The target is D-threonate kinase from Acetonema longum.

Target sequence: MVAGSVSSVTRGQIDRLLQDGYQLVEIEVSEYLPWREAQALPLLAQLEERLSQGQKLVIASGYQPEAVERAKQAGAKLGLGAVQVSELIAQMLGWLGANLLNKQEVTGVVLTGGDTAVAVCRALGVTGIHILEEIAPGIPLGLMTTNGGKTLKVVTKAGAFGNPDALVKASHKLQQRM

Starting binder sequence: QEYIDFDGQADEIKDLLRNMSEDDLQYLKDFFKENGMDLDEDMTPEEFREKMIDNINDVLIMGGVRILQKVQKRRR

All structures and outcomes here are computed predictions, and none is an experimental measurement.

## Mutant 1: D15E

The starting binder is the first reference. Its D15, in helix 1, has no lasting contact with the target. Could D15E give the binder a tighter predicted hold?

Result: No, the predicted hold stays similar, and the swap is not kept. E15 also lacks a partner, which probably explains why a longer acid matters little. The binder's F6 loses a backbone hydrogen bond to target R122 at no evident cost.

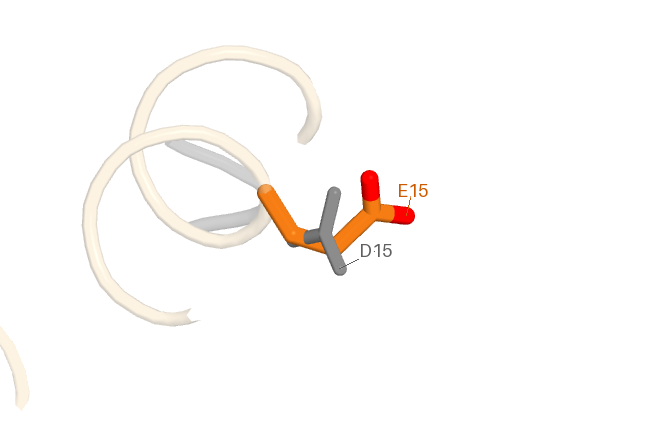
D15E, with the old side chain gray and the new one orange; target residues, blue in other close-ups, are too distant to draw. Dashes in these pictures mark polar contacts in a single prediction; a bond that most other predictions lack is treated as absent in the text.

## Mutant 2: F32D and M62I

Binder F32, in helix 2, rests against target F161, while M62, in helix 4, meets target G138, A158 and F161. What is the expected affinity change for F32D with M62I?

Result: A predicted decrease, so the reference stands. The mutant cannot be placed reliably on the target. Adding a charge and a branched side chain may disrupt the nonpolar cluster around F161, but neither swap can be blamed alone.

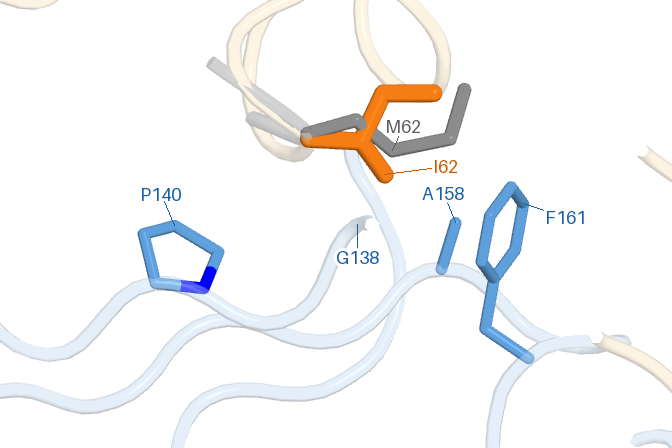
M62I with target G138, P140, A158 and F161.

## Mutant 3: D7E

D7, in a binder loop, forms a salt bridge with target R122. Claim: the D7E mutant and the reference are predicted to bind about equally. True or false?

Result: True, and the reference is unchanged. E7 lies against target T127 instead, and both the salt bridge and the F6 backbone bond to R122 disappear. These links to R122 seem to contribute little.

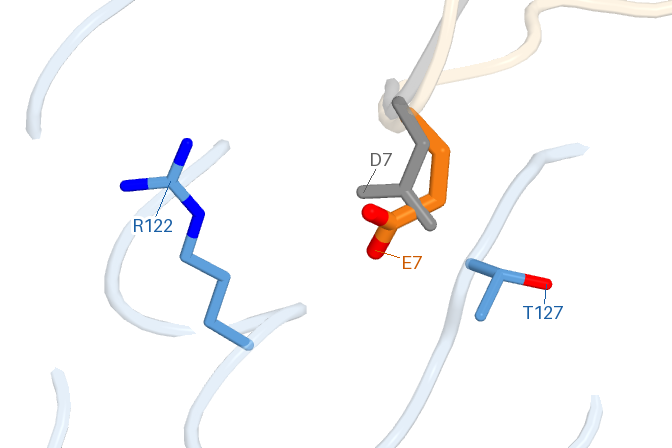
D7E with target R122 and T127.

## Mutant 4: M62D

Binder M62 reaches from helix 4 to target G138, A158 and F161. Could M62D tighten the modelled hold?

Result: No, the modelled hold is looser, and methionine stays. No dependable bound arrangement emerges. Aspartate is short and costly to strip of water, so it probably suits this nonpolar patch poorly.

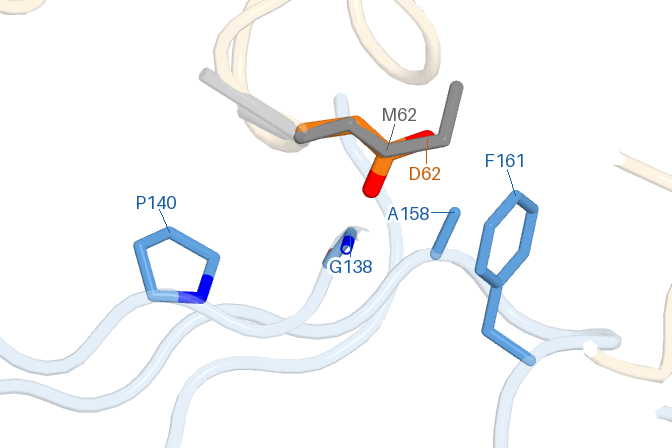
M62D with target G138, P140, A158 and F161.

## Mutant 5: I4K

I4, in the binder's strand, pairs its backbone with target I129 and leans on target I131. What affinity change is expected for I4K?

Result: A predicted decrease, so the swap is dropped. K4 makes no persistent contact. Binder E2 also loses its backbone bond to I131, Y3 its contact with I129, and F6 its bond to R122. The hydrophobic, strand-favoring isoleucine likely helps align this whole segment with the target's strand.

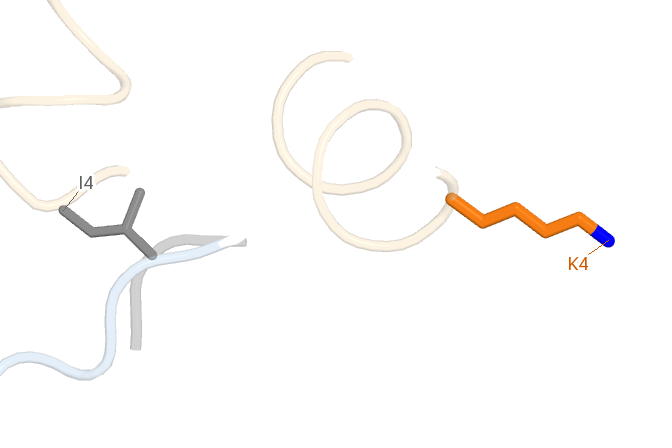
I4K, with the old binder overlaid on the new pose and no target residue near enough to draw.

## Mutant 6: F32H

Binder F32 sets its ring against target F161. Claim: F32H leaves computed binding about equal to the reference's. True or false?

Result: True, and the reference keeps F32. H32 still meets F161, suggesting that a smaller, more polar ring can do the same job.

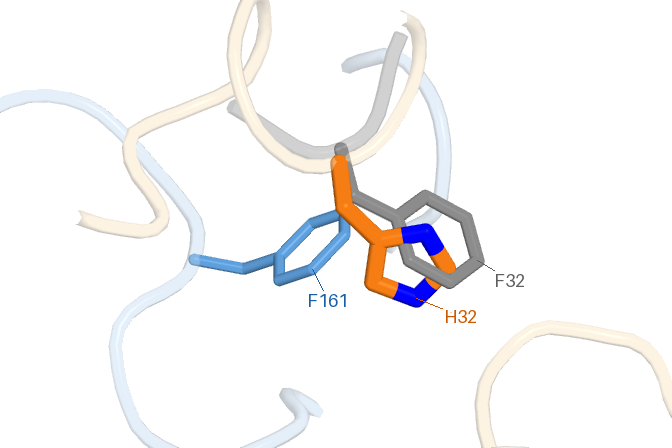
F32H beside target F161.

## Mutant 7: G63D

G63, in the binder loop after helix 4, only grazes target I131. Could G63D give a tighter predicted hold?

Result: Yes, the predicted hold is tighter, and this mutant becomes the reference. D63 still just brushes I131, while binder F6 loses its contact with target V118 and its bond to R122. These contacts do not explain the gain. One possibility is that replacing glycine restrains the loop.

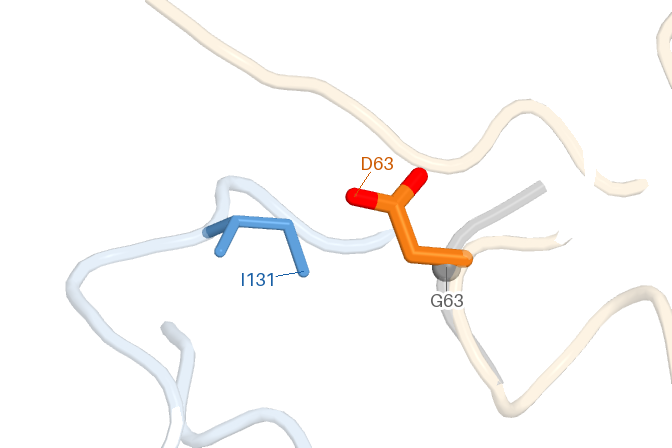
G63D beside target I131.

## Mutant 8: R66Q

R66, in binder helix 5, forms a salt bridge with target E134. What is the expected affinity change for R66Q?

Result: None to speak of, so R66 stays. Q66 finds no regular partner, while the links from binder F6 and D7 to target R122 reappear. The E134 bridge looks dispensable, perhaps because water competes well for both charges.

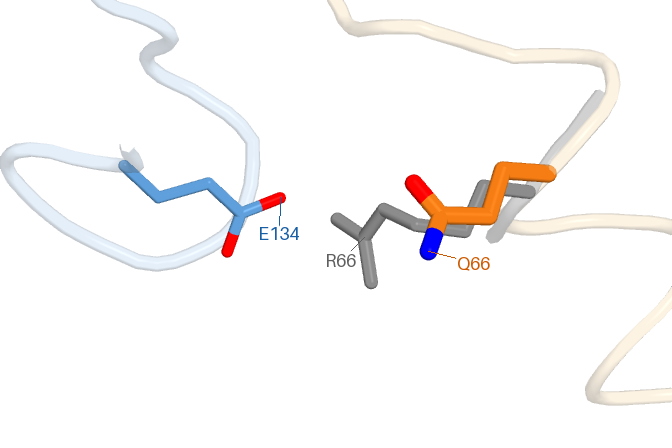
R66Q with target E134.

## Mutant 9: F31P

F31, in binder helix 2, lies against target P137. Claim: the F31P mutant matches the reference in predicted binding. True or false?

Result: False; it is predicted to bind worse and is set aside. P31 loses touch with the target, binder F32 and N35 leave F161, and N35 loses its backbone bond to G162. Renewed contacts from binder F6 to V118 and D7 to R122 do not compensate. Proline lacks a backbone NH and probably distorts the helix, displacing its neighbors.

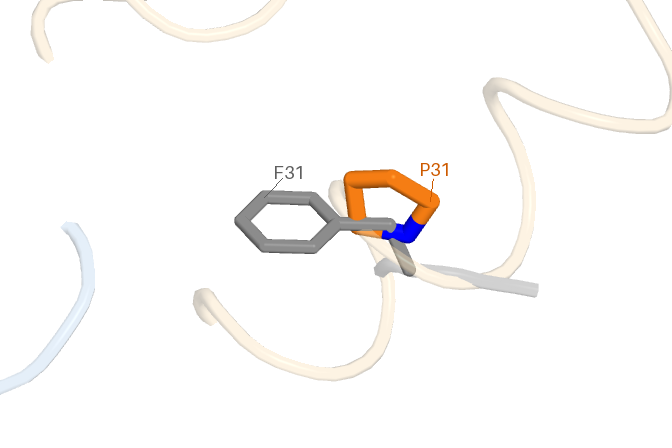
F31P, with the old binder superimposed on the new pose and no target residue within drawing range.

## Mutant 10: F6G and R66L

The binder's loop residue F6 nestles against target C121, T127, G128 and I129 and bonds to the T127 backbone. Binder R66 pairs with target E134. Could F6G with R66L tighten the computed hold?

Result: No, the computed hold is far looser, and neither swap is kept. The binder's placement becomes uncertain. Since R66Q is tolerated, losing the F6 ring is the likelier cause, though neither swap is tested alone.

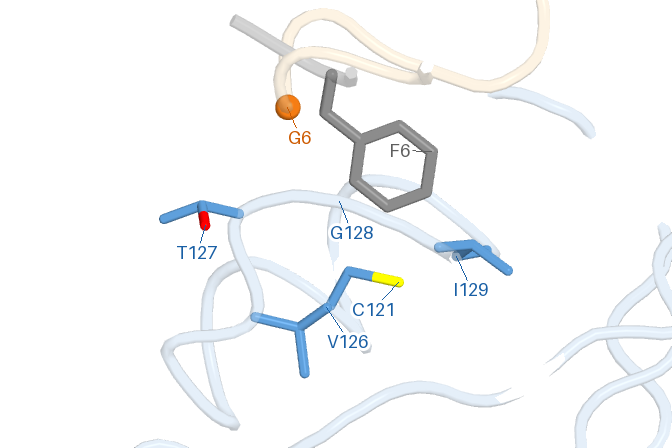
F6G with target C121, V126, T127, G128 and I129.

## Mutant 11: L60I and M62F

In binder helix 4, L60 skims target V118, and M62 fits against G138, A158 and F161. What affinity change is expected for L60I with M62F?

Result: A large predicted decrease, leaving the reference in place. The modelled complex is too uncertain to reveal new contacts. A rigid ring may not fit where flexible methionine does, and isoleucine may strain the helix, but the effects cannot be separated.

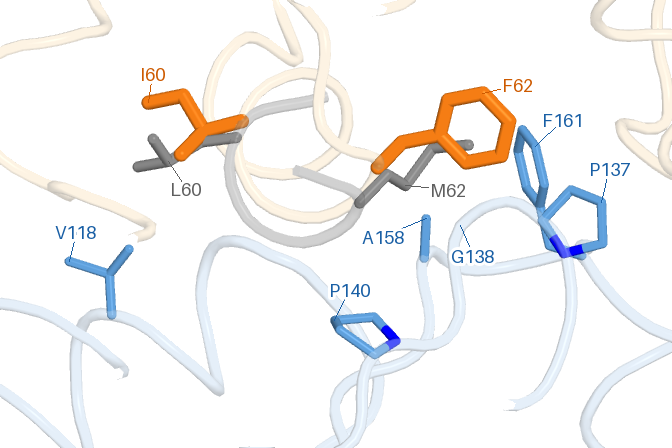
M62F and L60I with target V118, P137, G138, P140, A158 and F161.

## Mutant 12: D7Y and F32E

In this reference, binder D7 has only a glancing contact with target T127, and F32 adjoins target F161. Claim: D7Y with F32E leaves predicted binding about the same. True or false?

Result: False; predicted binding is far worse, and both swaps are dropped. No trustworthy binding position emerges. Both mutants with an acid at position 32 lose ground while histidine is tolerated, hinting that negative charge is unwelcome beside F161. Each carries a second swap, however.

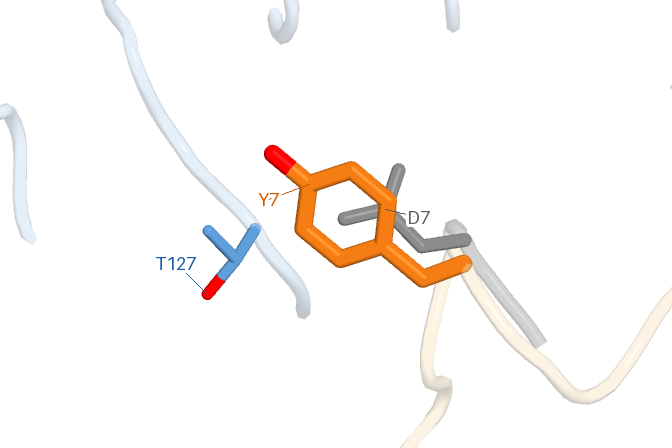
D7Y beside target T127.

## Mutant 13: M62T and R66S

Binder M62 contacts target G138, A158 and F161, and R66 bridges to E134. Could M62T with R66S give a tighter modelled hold?

Result: No, the modelled hold loosens, so the reference stands. T62 keeps G138 and F161 but loses A158, S66 has no stable partner, and binder F6 regains V118. Given the tolerance for R66Q, the likelier problem is that threonine is too short to cover methionine's patch.

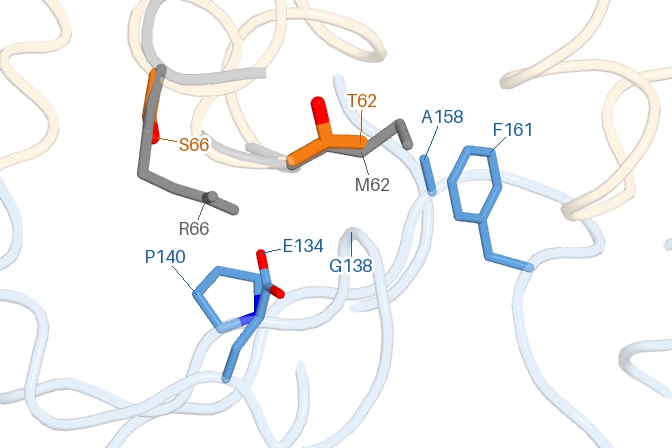
M62T and R66S with target E134, G138, P140, A158 and F161.

## Mutant 14: Y3I

Y3, in the binder's strand, lies along target G128, I129 and H130 and hydrogen-bonds to the G128 backbone. What is the expected affinity change for Y3I?

Result: None to speak of, and tyrosine stays. I3 retains only H130, while binder F6 adds target V118 and V126. The tyrosine's ring and hydrogen bond appear replaceable.

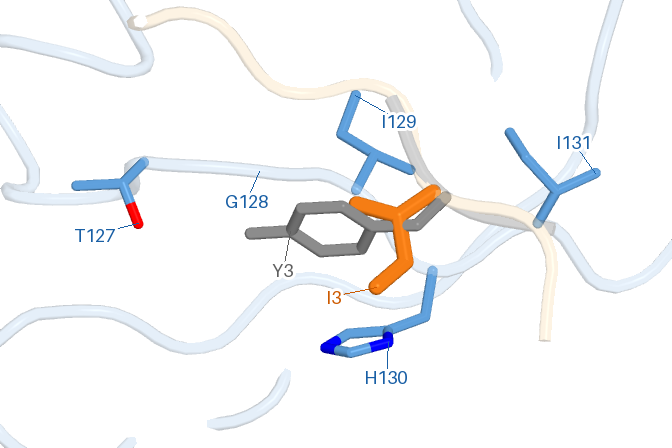
Y3I with target T127 through I131.

## Mutant 15: F6Q and M37S

Binder F6 sits against target C121 and T127 through I129, and M37, in another loop, touches target F161. Claim: the mutant with F6Q and M37S is computed to bind about as well as the reference. True or false?

Result: False; computed binding is far worse, and the pair is discarded. Where this mutant would sit is unclear. Both swaps trade hydrophobic side chains for polar ones. The outcome echoes the mutant carrying F6G and suggests that F6 is an anchor, although M37S may share the blame.

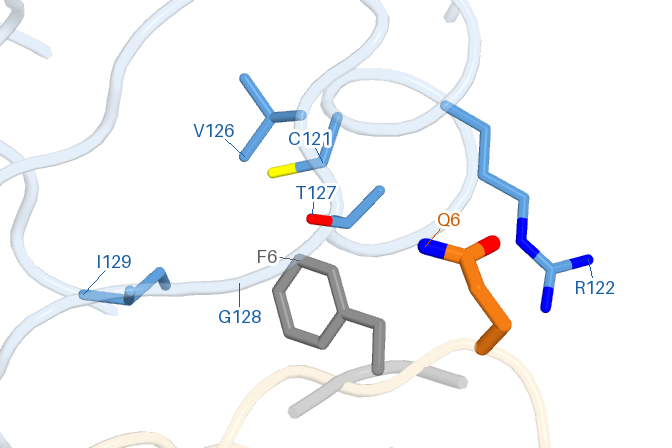
F6Q, with the mutant laid onto the earlier design's pose, beside target C121, R122 and V126 through I129.

## Mutant 16: E2P and D7G

In the loops flanking the binder's strand, E2 touches target I131 and bonds to its backbone, while D7 brushes target T127. Could E2P with D7G tighten the predicted hold?

Result: Yes, the predicted hold tightens, and both swaps join G63D in the reference. P2 and G7 keep the old contacts, and binder F6 gains target V118 and V126. Proline may steady the strand, or glycine may let F6 settle. Neither swap is isolated, and the same F6 contacts appear with Y3I without a gain.

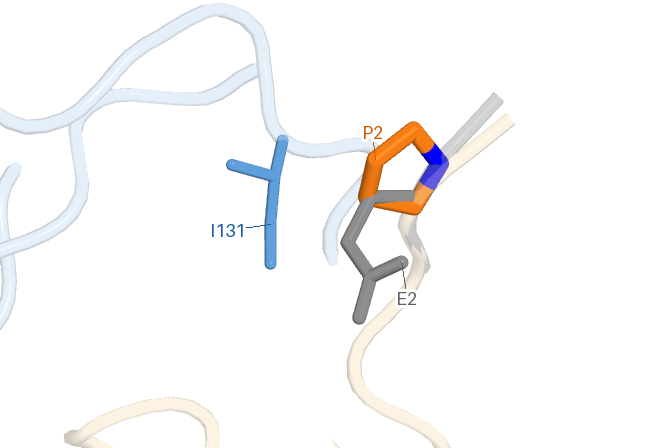
E2P beside target I131.

## Mutant 17: K33L

K33, in binder helix 2, has no consistent contact with the target. What affinity change is expected for K33L?

Result: A predicted increase, and the swap enters the reference. L33 does not engage the target either, but binder D38 now meets target V9. The benefit is probably indirect, with leucine perhaps steadying the helix and the loop after it.

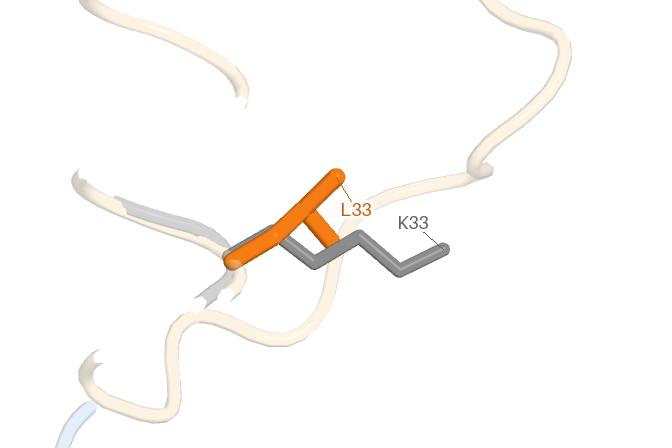
K33L, with no target residue close enough to show.

## Mutant 18: Y3A

Binder Y3 still lines target G128, I129 and H130, with a hydrogen bond to the G128 backbone. Claim: the Y3A mutant and the reference are predicted to bind about equally. True or false?

Result: True, so the reference keeps Y3. A3 pairs its backbone with target I129 and touches I131, while binder I4 gains a contact with I129 and P2 no longer rests against I131. Together with Y3I, this suggests that the backbone matters more here than the side chain.

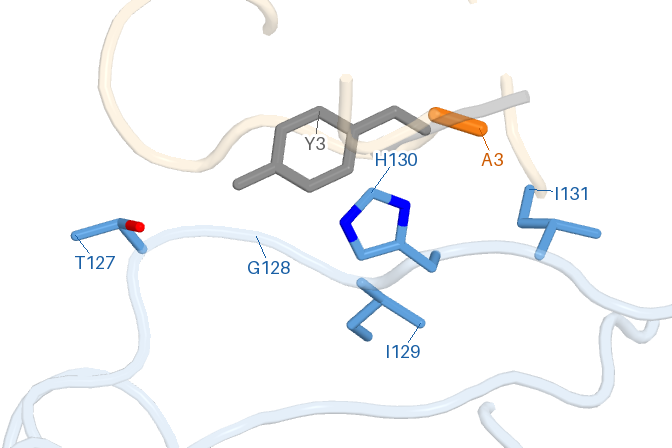
Y3A with target T127 through I131.

## What this target wants

The best design is mutant 17, which carries E2P, D7G, K33L and G63D. It is predicted to bind far better than the start, and its interface is modelled with confidence.

Final sequence: QPYIDFGGQADEIKDLLRNMSEDDLQYLKDFFLENGMDLDEDMTPEEFREKMIDNINDVLIMDGVRILQKVQKRRR

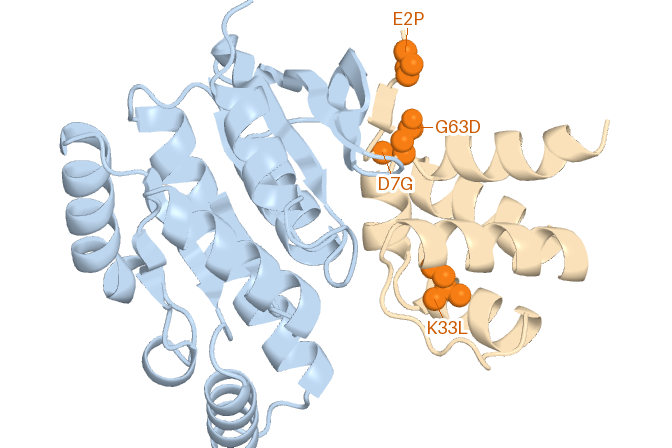
The final complex, with the target pale blue, the binder pale orange and side chains that differ from the start as orange spheres.

The predictions favor a binder segment that pairs its backbone with target T127, I129 and I131. It does best with hydrophobic I4 and, judging from paired swaps, a large nonpolar group such as F6 near target V118 and C121. Position 3 tolerates smaller side chains.

They also favor nonpolar cover for the target loops around P137 and F161, supplied by binder F31 in an intact helix, M37 and especially the long, flexible M62. Either ring tried at position 32 serves. Binder N57, D58 and I61 add packing and hydrogen bonds around target G114, D115 and T156, but their importance is untested.

Salt bridges to target R122 and E134 appear optional, and predicted gains can come from positions with little direct contact. The predictions argue against lysine at 4, proline at 31 and aspartate at 62. Less certainly, they disfavor branched or aromatic replacements at 62, acids at 32, and small or polar residues at 6.